The starting design is a 93-residue minibinder that lays two helices and their connecting loop against its target, a STAS domain-containing protein from Streptomyces. Every structure and change in binding described here is computed, and none has been measured.

Target sequence: MLLVTHRSDRAVVIALRGEVDLESVEPLRLALDREARQGGVPVVLDLSAVGFADTAMINVLLRARPGLGDRLRLAAPSALVMRLLRVLSLDEVFTIRAGRAACLDV

Starting design: MSKEELRRKLREWKKELKAYLNKNKEEIPEELMKGVAFLFIAFTSVYEEGKFPVIKIEGFFKKLEKLRGEYPEIYDELKNLKDKLVKIIKENS

The two are predicted to dock like this:
Amino acid sequence: MLLVTHRSDRAVVIALRGEVDLESVEPLRLALDREARQGGVPVVLDLSAVGFADTAMINVLLRARPGLGDRLRLAAPSALVMRLLRVLSLDEVFTIRAGRAACLDV
Amino acid sequence: MSKEELRRKLREWKKELKAYLNKNKEEIPEELMKGVAFLFIAFTSVYEEGKFPVIKIEGFFKKLEKLRGEYPEIYDELKNLKDKLVKIIKENS
């Protein structure tokens, strides 16, 4: 799993690539924890290049919510990620949009 | 078994669940997709938290049993994965 952070004065974009599971999720957890300590701008998690994710990723996102609140926005989750969110009744818990730009128009 | 061997068996089991999901994700009905999500949650409970939630695992799958009539092949495959996880847990206990 690869993680790249792009900072601007309008947002922090965290782009993920590959597979996110319990063995690969730690860099994401650390990145979200770091952004929770630096308030202000939206934190957009771009999931468009994530080929597989399981509930380990969802758990990290849930644990990040107290620190990030509505700053945390999910861009372009796969159909699988959306199904997992839905069956866990979490599809309305997160701000979810089709892409990075839509995450900034919330 | 040793902690290393337990973790190896759990990782092998998780690969099997992932492979099943990747192969069958478009065929799994939403009602049984809850079973898939539950199995990932149970894996994390054992692997990361050191818990052994056999009663919860069996209870959840007992509730899913009613779906076997409509989805016998998918239910049976998920039950087989569940049984393997429980076996690993019990061998460590």

On binder helix 1, Arg11, Lys14 and Lys18 pair with the target's acidic Glu19, Asp21, Glu23 and Asp54, while Leu21 rests against target Phe52 and Leu80. The backbone around the binder's loop hydrogen-bonds to target Arg83, and helix 2 runs from target Val87 past Thr55 to Leu22. Each candidate is made from, and compared with, the best design so far, called the template.

## Candidate 1: Met33

Once glutamate is introduced in place of Met33, the design becomes a far weaker predicted binder. Methionine lies against target Arg83 and Val87, whereas the variant cannot be placed reliably on the target. Despite the nearby arginine, this site probably needs a nonpolar side chain.

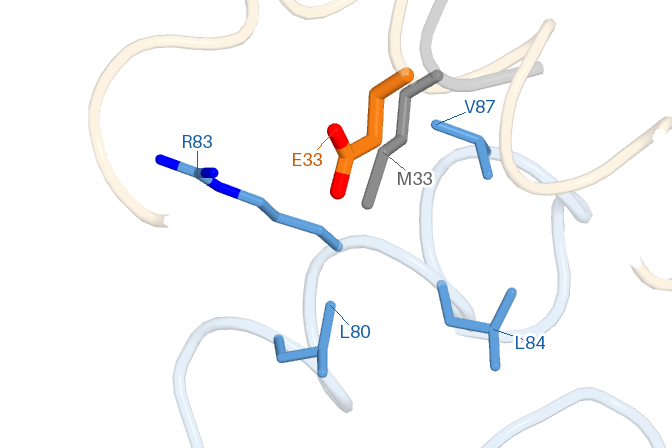
Glutamate (orange) in place of Met33 (gray), with target Leu80, Arg83, Leu84 and Val87 in blue. Each close-up shows one of several predicted models, with close polar atoms joined by dashes; the text goes by what most predictions agree on, which may be fewer bonds.

## Candidate 2: Lys14 and Leu21

The variant with asparagine in place of Lys14 and glutamine in place of Leu21 is predicted to perform far worse than the template. Lys14 forms salt bridges with target Asp21 and Asp54, and Leu21 supplies hydrophobic contact. No dependable complex emerges without them, and this pair alone cannot show which loss matters.

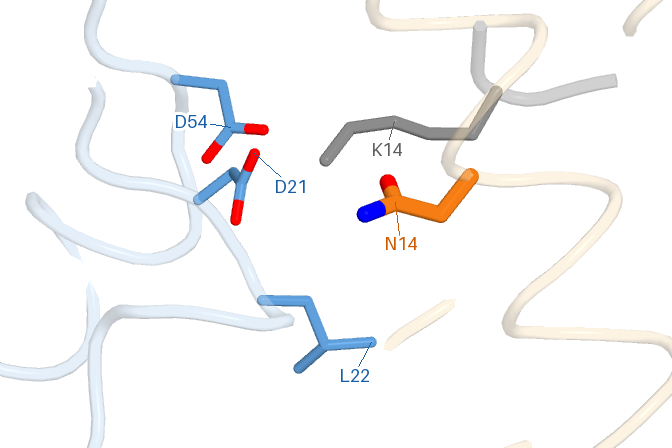
Asparagine in place of Lys14, with target Asp21, Leu22 and Asp54.

## Candidate 3: Glu30 and Lys34

With alanine in place of Glu30 and methionine in place of Lys34, the binder's hold is expected to loosen greatly. Alanine gives up salt bridges to target Arg83 and Arg86, while methionine keeps lysine's contact with target Val87. Helix 1 also loses contacts. The missing charge is a plausible cause, but neither mutation is isolated.

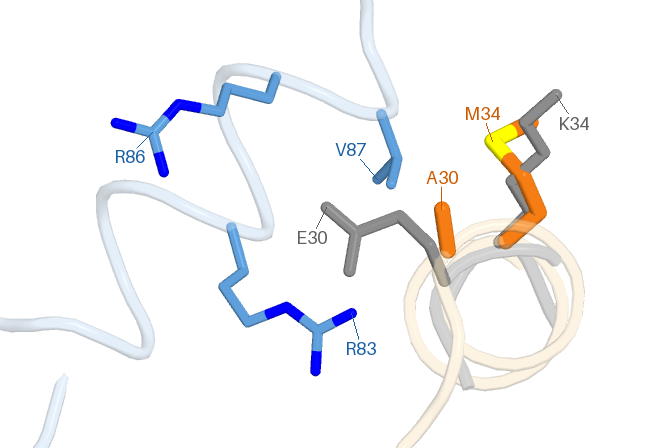
Alanine in place of Glu30 and methionine in place of Lys34, with target Arg83, Arg86 and Val87.

## Candidate 4: Phe43

For arginine in place of Phe43, the computed verdict is an improved binder. Arginine only grazes target Leu22, where phenylalanine nestles, but binder Thr44 now meets that leucine and binder Tyr47 hydrogen-bonds to target Glu23. Although some contacts elsewhere lapse, a positive charge may suit this acidic neighborhood. This candidate becomes the template.

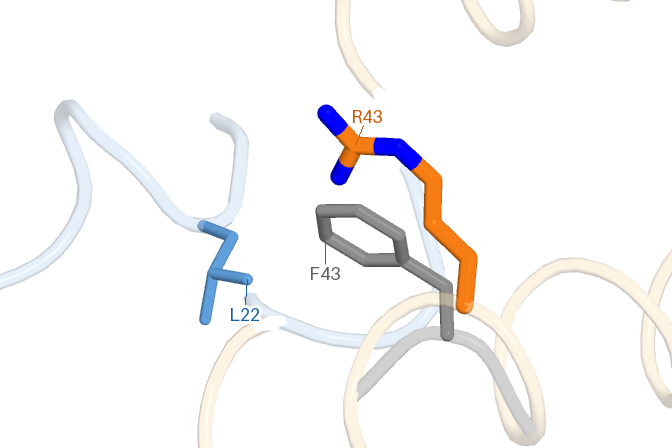
Arginine in place of Phe43, with target Leu22.

## Candidate 5: Thr44

For glutamine in place of Thr44, the model expects binding to hold about steady. Both side chains lean on target Leu22. Binder Lys14 gains contacts while Tyr47 loses its hydrogen bond, and the template is unchanged.

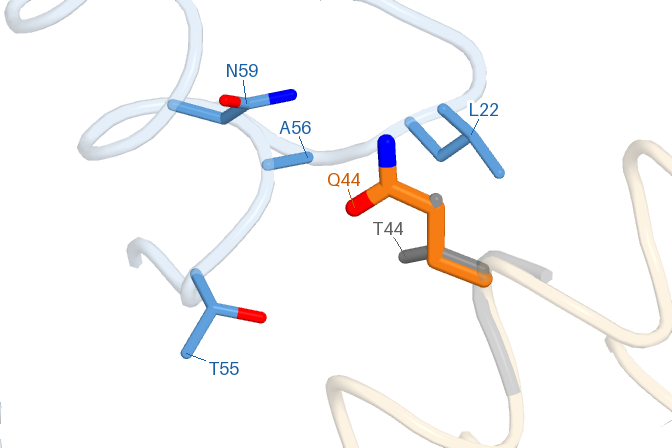
Glutamine in place of Thr44, with target Leu22, Thr55, Ala56 and Asn59.

## Candidate 6: Glu30

With leucine in place of Glu30, predicted binding ranks far below the template's. Leucine touches target Val87 but cannot keep glutamate's salt bridge to target Arg86. In this template, hydrophobic contact seems a poor exchange for the charge pair.

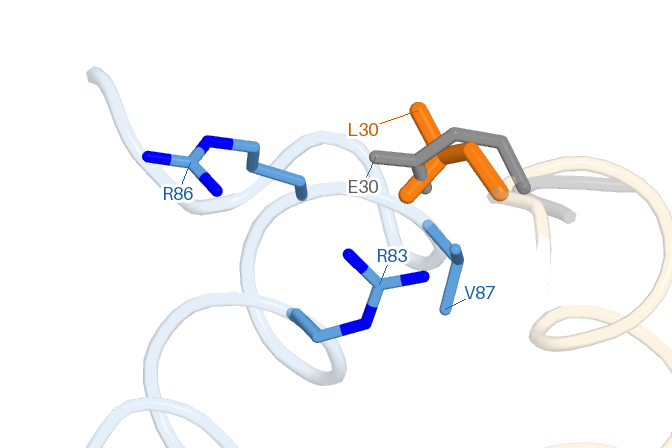
Leucine in place of Glu30, with target Arg83, Arg86 and Val87.

## Candidate 7: Glu30

Once aspartate stands in place of Glu30, the design becomes a weaker binder in the model. Aspartate keeps the bridge to target Arg86, adds one to Arg83 and touches Val87, so the contacts do not explain the decline. Glutamate stays.

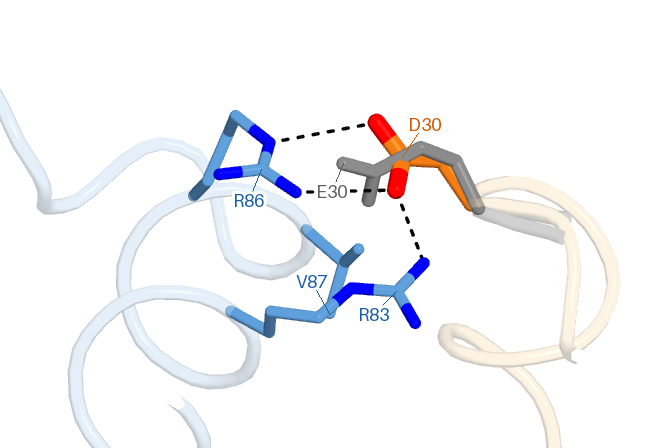
Aspartate in place of Glu30, with target Arg83, Arg86 and Val87.

## Candidate 8: Lys25

Against the target, the variant with leucine in place of Lys25 is predicted to outperform the template. The hydrogen bond to target Arg83 comes from the backbone and survives, while leucine adds packing against target Ala79, Leu80 and Arg83. Covering this largely nonpolar patch probably accounts for the gain, and the mutation is carried forward.

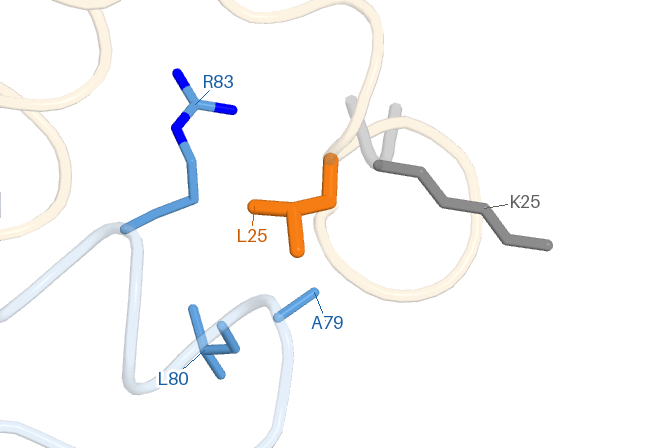
Leucine in place of Lys25, with target Ala79, Leu80 and Arg83.

## Candidate 9: Ile28

With glutamate present in place of Ile28, the binder's modelled grip stays much the same. This loop residue retains its backbone hydrogen bond to target Arg83 and adds a salt bridge to it. Binder Tyr47 and Glu48 lose interactions, perhaps offsetting that gain, and isoleucine remains.

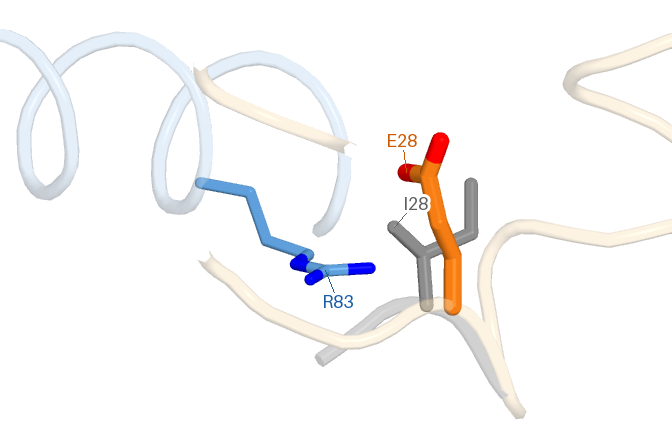
Glutamate in place of Ile28, with target Arg83.

## Candidate 10: Lys18

For arginine in place of Lys18, the predicted verdict is an equivalent binder. Either residue pairs with target Glu19 and lies against target Phe52, suggesting that both long, positive side chains serve. The template keeps lysine.

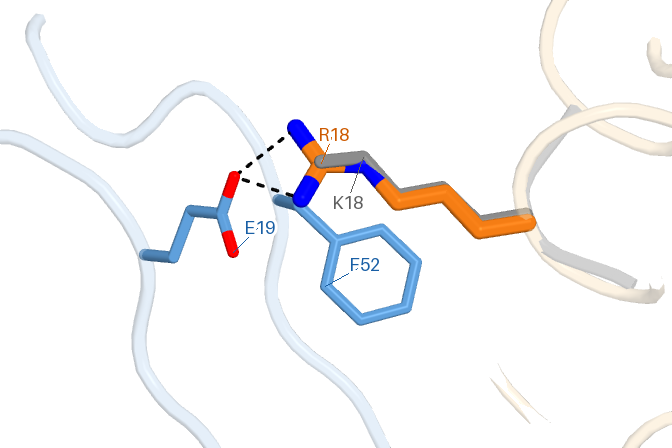
Arginine in place of Lys18, with target Glu19 and Phe52.

## Candidate 11: Met33

For arginine in place of Met33, the model expects binding to fall sharply. The template's methionine sits among target Arg83, Leu84 and Val87, and the variant finds no convincing docked arrangement. Both charges have now fared badly here, probably because burying either is costly.

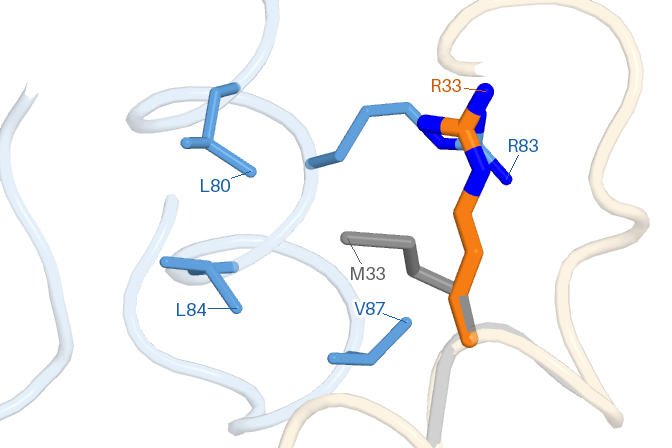
Arginine in place of Met33, overlaid on the earlier design's pose, with target Leu80, Arg83, Leu84 and Val87.

## Candidate 12: Leu21

With glutamine in place of Leu21, the design ranks far below the template in predicted binding. Leucine only brushes target Leu80, yet the variant's placement becomes uncertain. That light contact hardly explains the drop, though a polar amide may be unwelcome in nonpolar surroundings. This mutation alone could account for candidate 2.

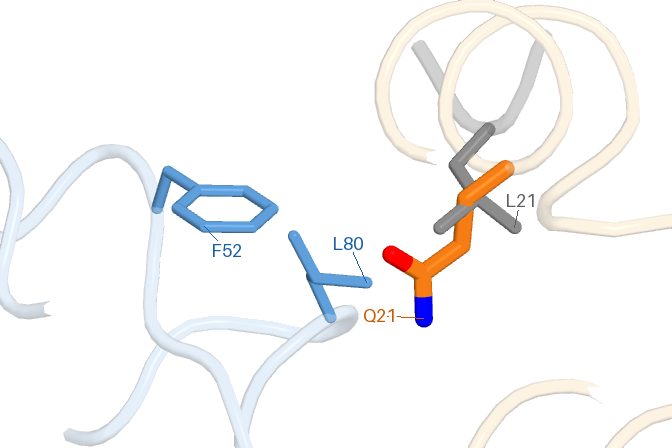
Glutamine in place of Leu21, with target Phe52 and Leu80.

## Candidate 13: Leu21

Once valine is introduced in place of Leu21, predicted binding is neither tighter nor weaker. Valine skims target Leu80 just as leucine does. Set beside glutamine, this suggests that nonpolar character matters more than exact size. Leucine is retained.

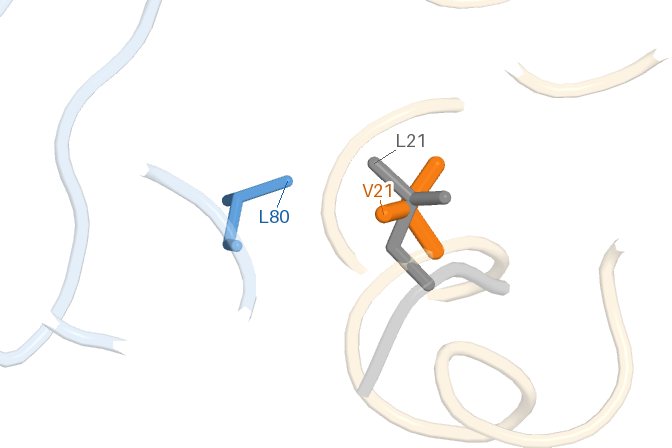
Valine in place of Leu21, with target Leu80.

## Candidate 14: Phe40 and Thr44

The variant with methionine in place of Phe40 and glutamine in place of Thr44 performs better than the template in the model. Flexible methionine keeps the ring's contacts with target Phe52, Asp54 and Thr55 and also reaches Leu84. Glutamine spans target Leu22 and now Ala56, and binder Arg43 gains a salt bridge to target Asp54. Glutamine alone was neutral on an earlier template, so the benefit may come from methionine or from the combination. Both enter the template.

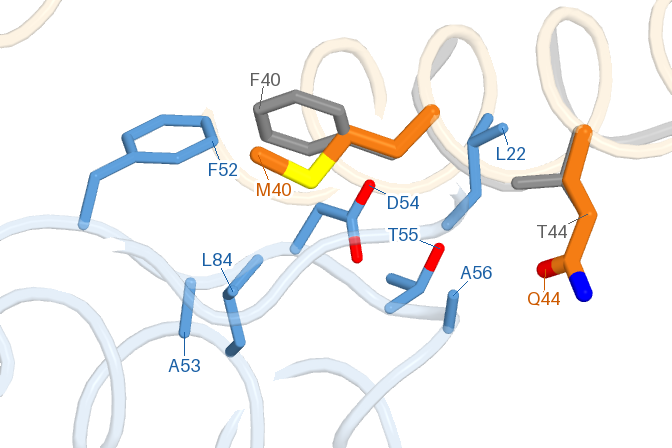
Methionine in place of Phe40 and glutamine in place of Thr44, with target Leu22, Phe52, Asp54, Thr55, Ala56 and Leu84.

## Candidate 15: Glu30

With tyrosine in place of Glu30, the binder's hold is expected to stay about level. Tyrosine settles against target Val87. In this template glutamate makes only glancing contact with target Arg83 and Arg86, so there may be less to lose than in candidate 6. The mutation is not kept.

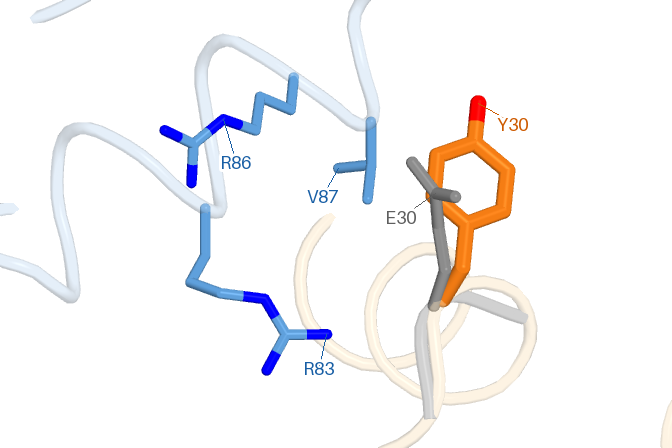
Tyrosine in place of Glu30, with target Arg83, Arg86 and Val87.

## Candidate 16: Arg11 and Lys14

For histidine in place of Arg11 and asparagine in place of Lys14, the computed verdict is a comparable binder. Histidine turns a salt bridge with target Glu23 into a hydrogen bond, and asparagine forfeits bridges to target Glu19 and Asp21. Binder Arg43 switches from target Asp54 to Glu23. The lost charge pairs appear dispensable here, but the template stands.

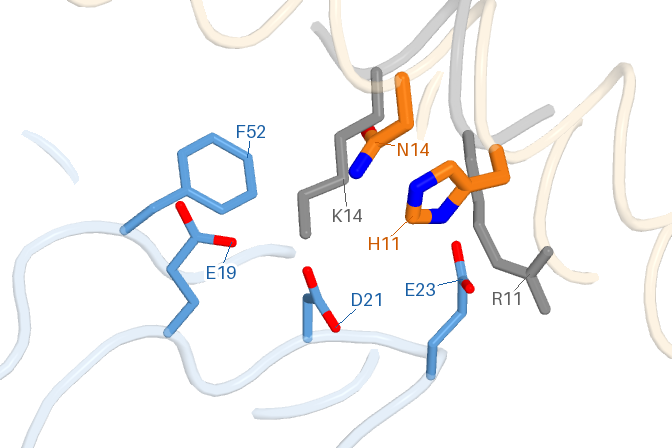
Histidine in place of Arg11 and asparagine in place of Lys14, with target Glu19, Asp21, Glu23 and Phe52.

## Candidate 17: Pro29

For glutamine in place of Pro29, the model expects little change in binding. Either loop residue scarcely reaches target Arg83, consistent with a peripheral role, and proline stays.

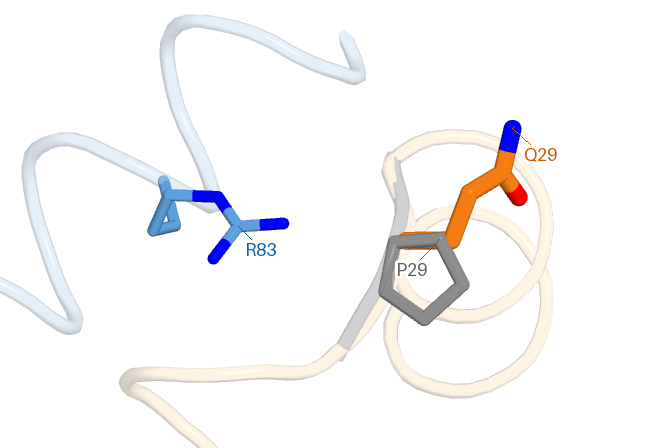
Glutamine in place of Pro29, with target Arg83.

## What the target asks of a binder

The best design overall is candidate 14, which carries Leu25, Met40, Arg43 and Gln44 and ranks far above the start in predicted binding.

Final design: MSKEELRRKLREWKKELKAYLNKNLEEIPEELMKGVAFLMIARQSVYEEGKFPVIKIEGFFKKLEKLRGEYPEIYDELKNLKDKLVKIIKENS

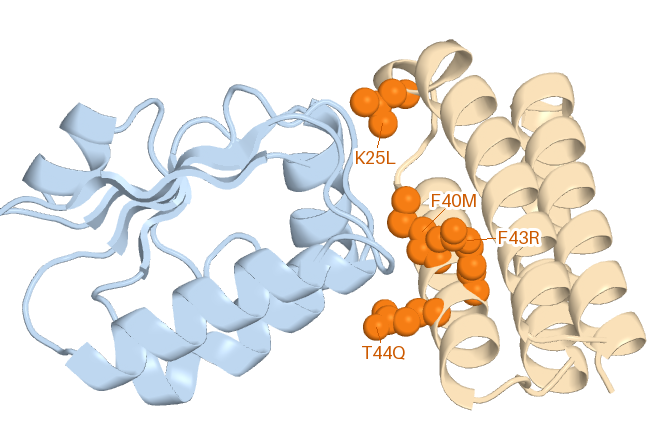
The final complex, with the target pale blue, the binder pale orange and side chains that differ from the start as orange spheres.

The predictions favor nonpolar side chains facing the target helix that bears Ala79, Leu80, Leu84 and Val87: leucine or valine at binder position 21, leucine at 25 and methionine at 33. The backbone at binder positions 25 and 28 also holds target Arg83. Further along helix 2, they favor Met40 together with Gln44, and arginine over phenylalanine at 43, near the target's acidic loops. Lysine and arginine both suit binder position 18, while positions 11, 14, 28 and 29 tolerate the polar replacements tried.

The predictions argue against a charge at binder position 33 or glutamine at 21. Glutamate is the safest choice at 30: where it bridges to target Arg86, even aspartate falls short, although tyrosine is tolerated in a template lacking that bridge.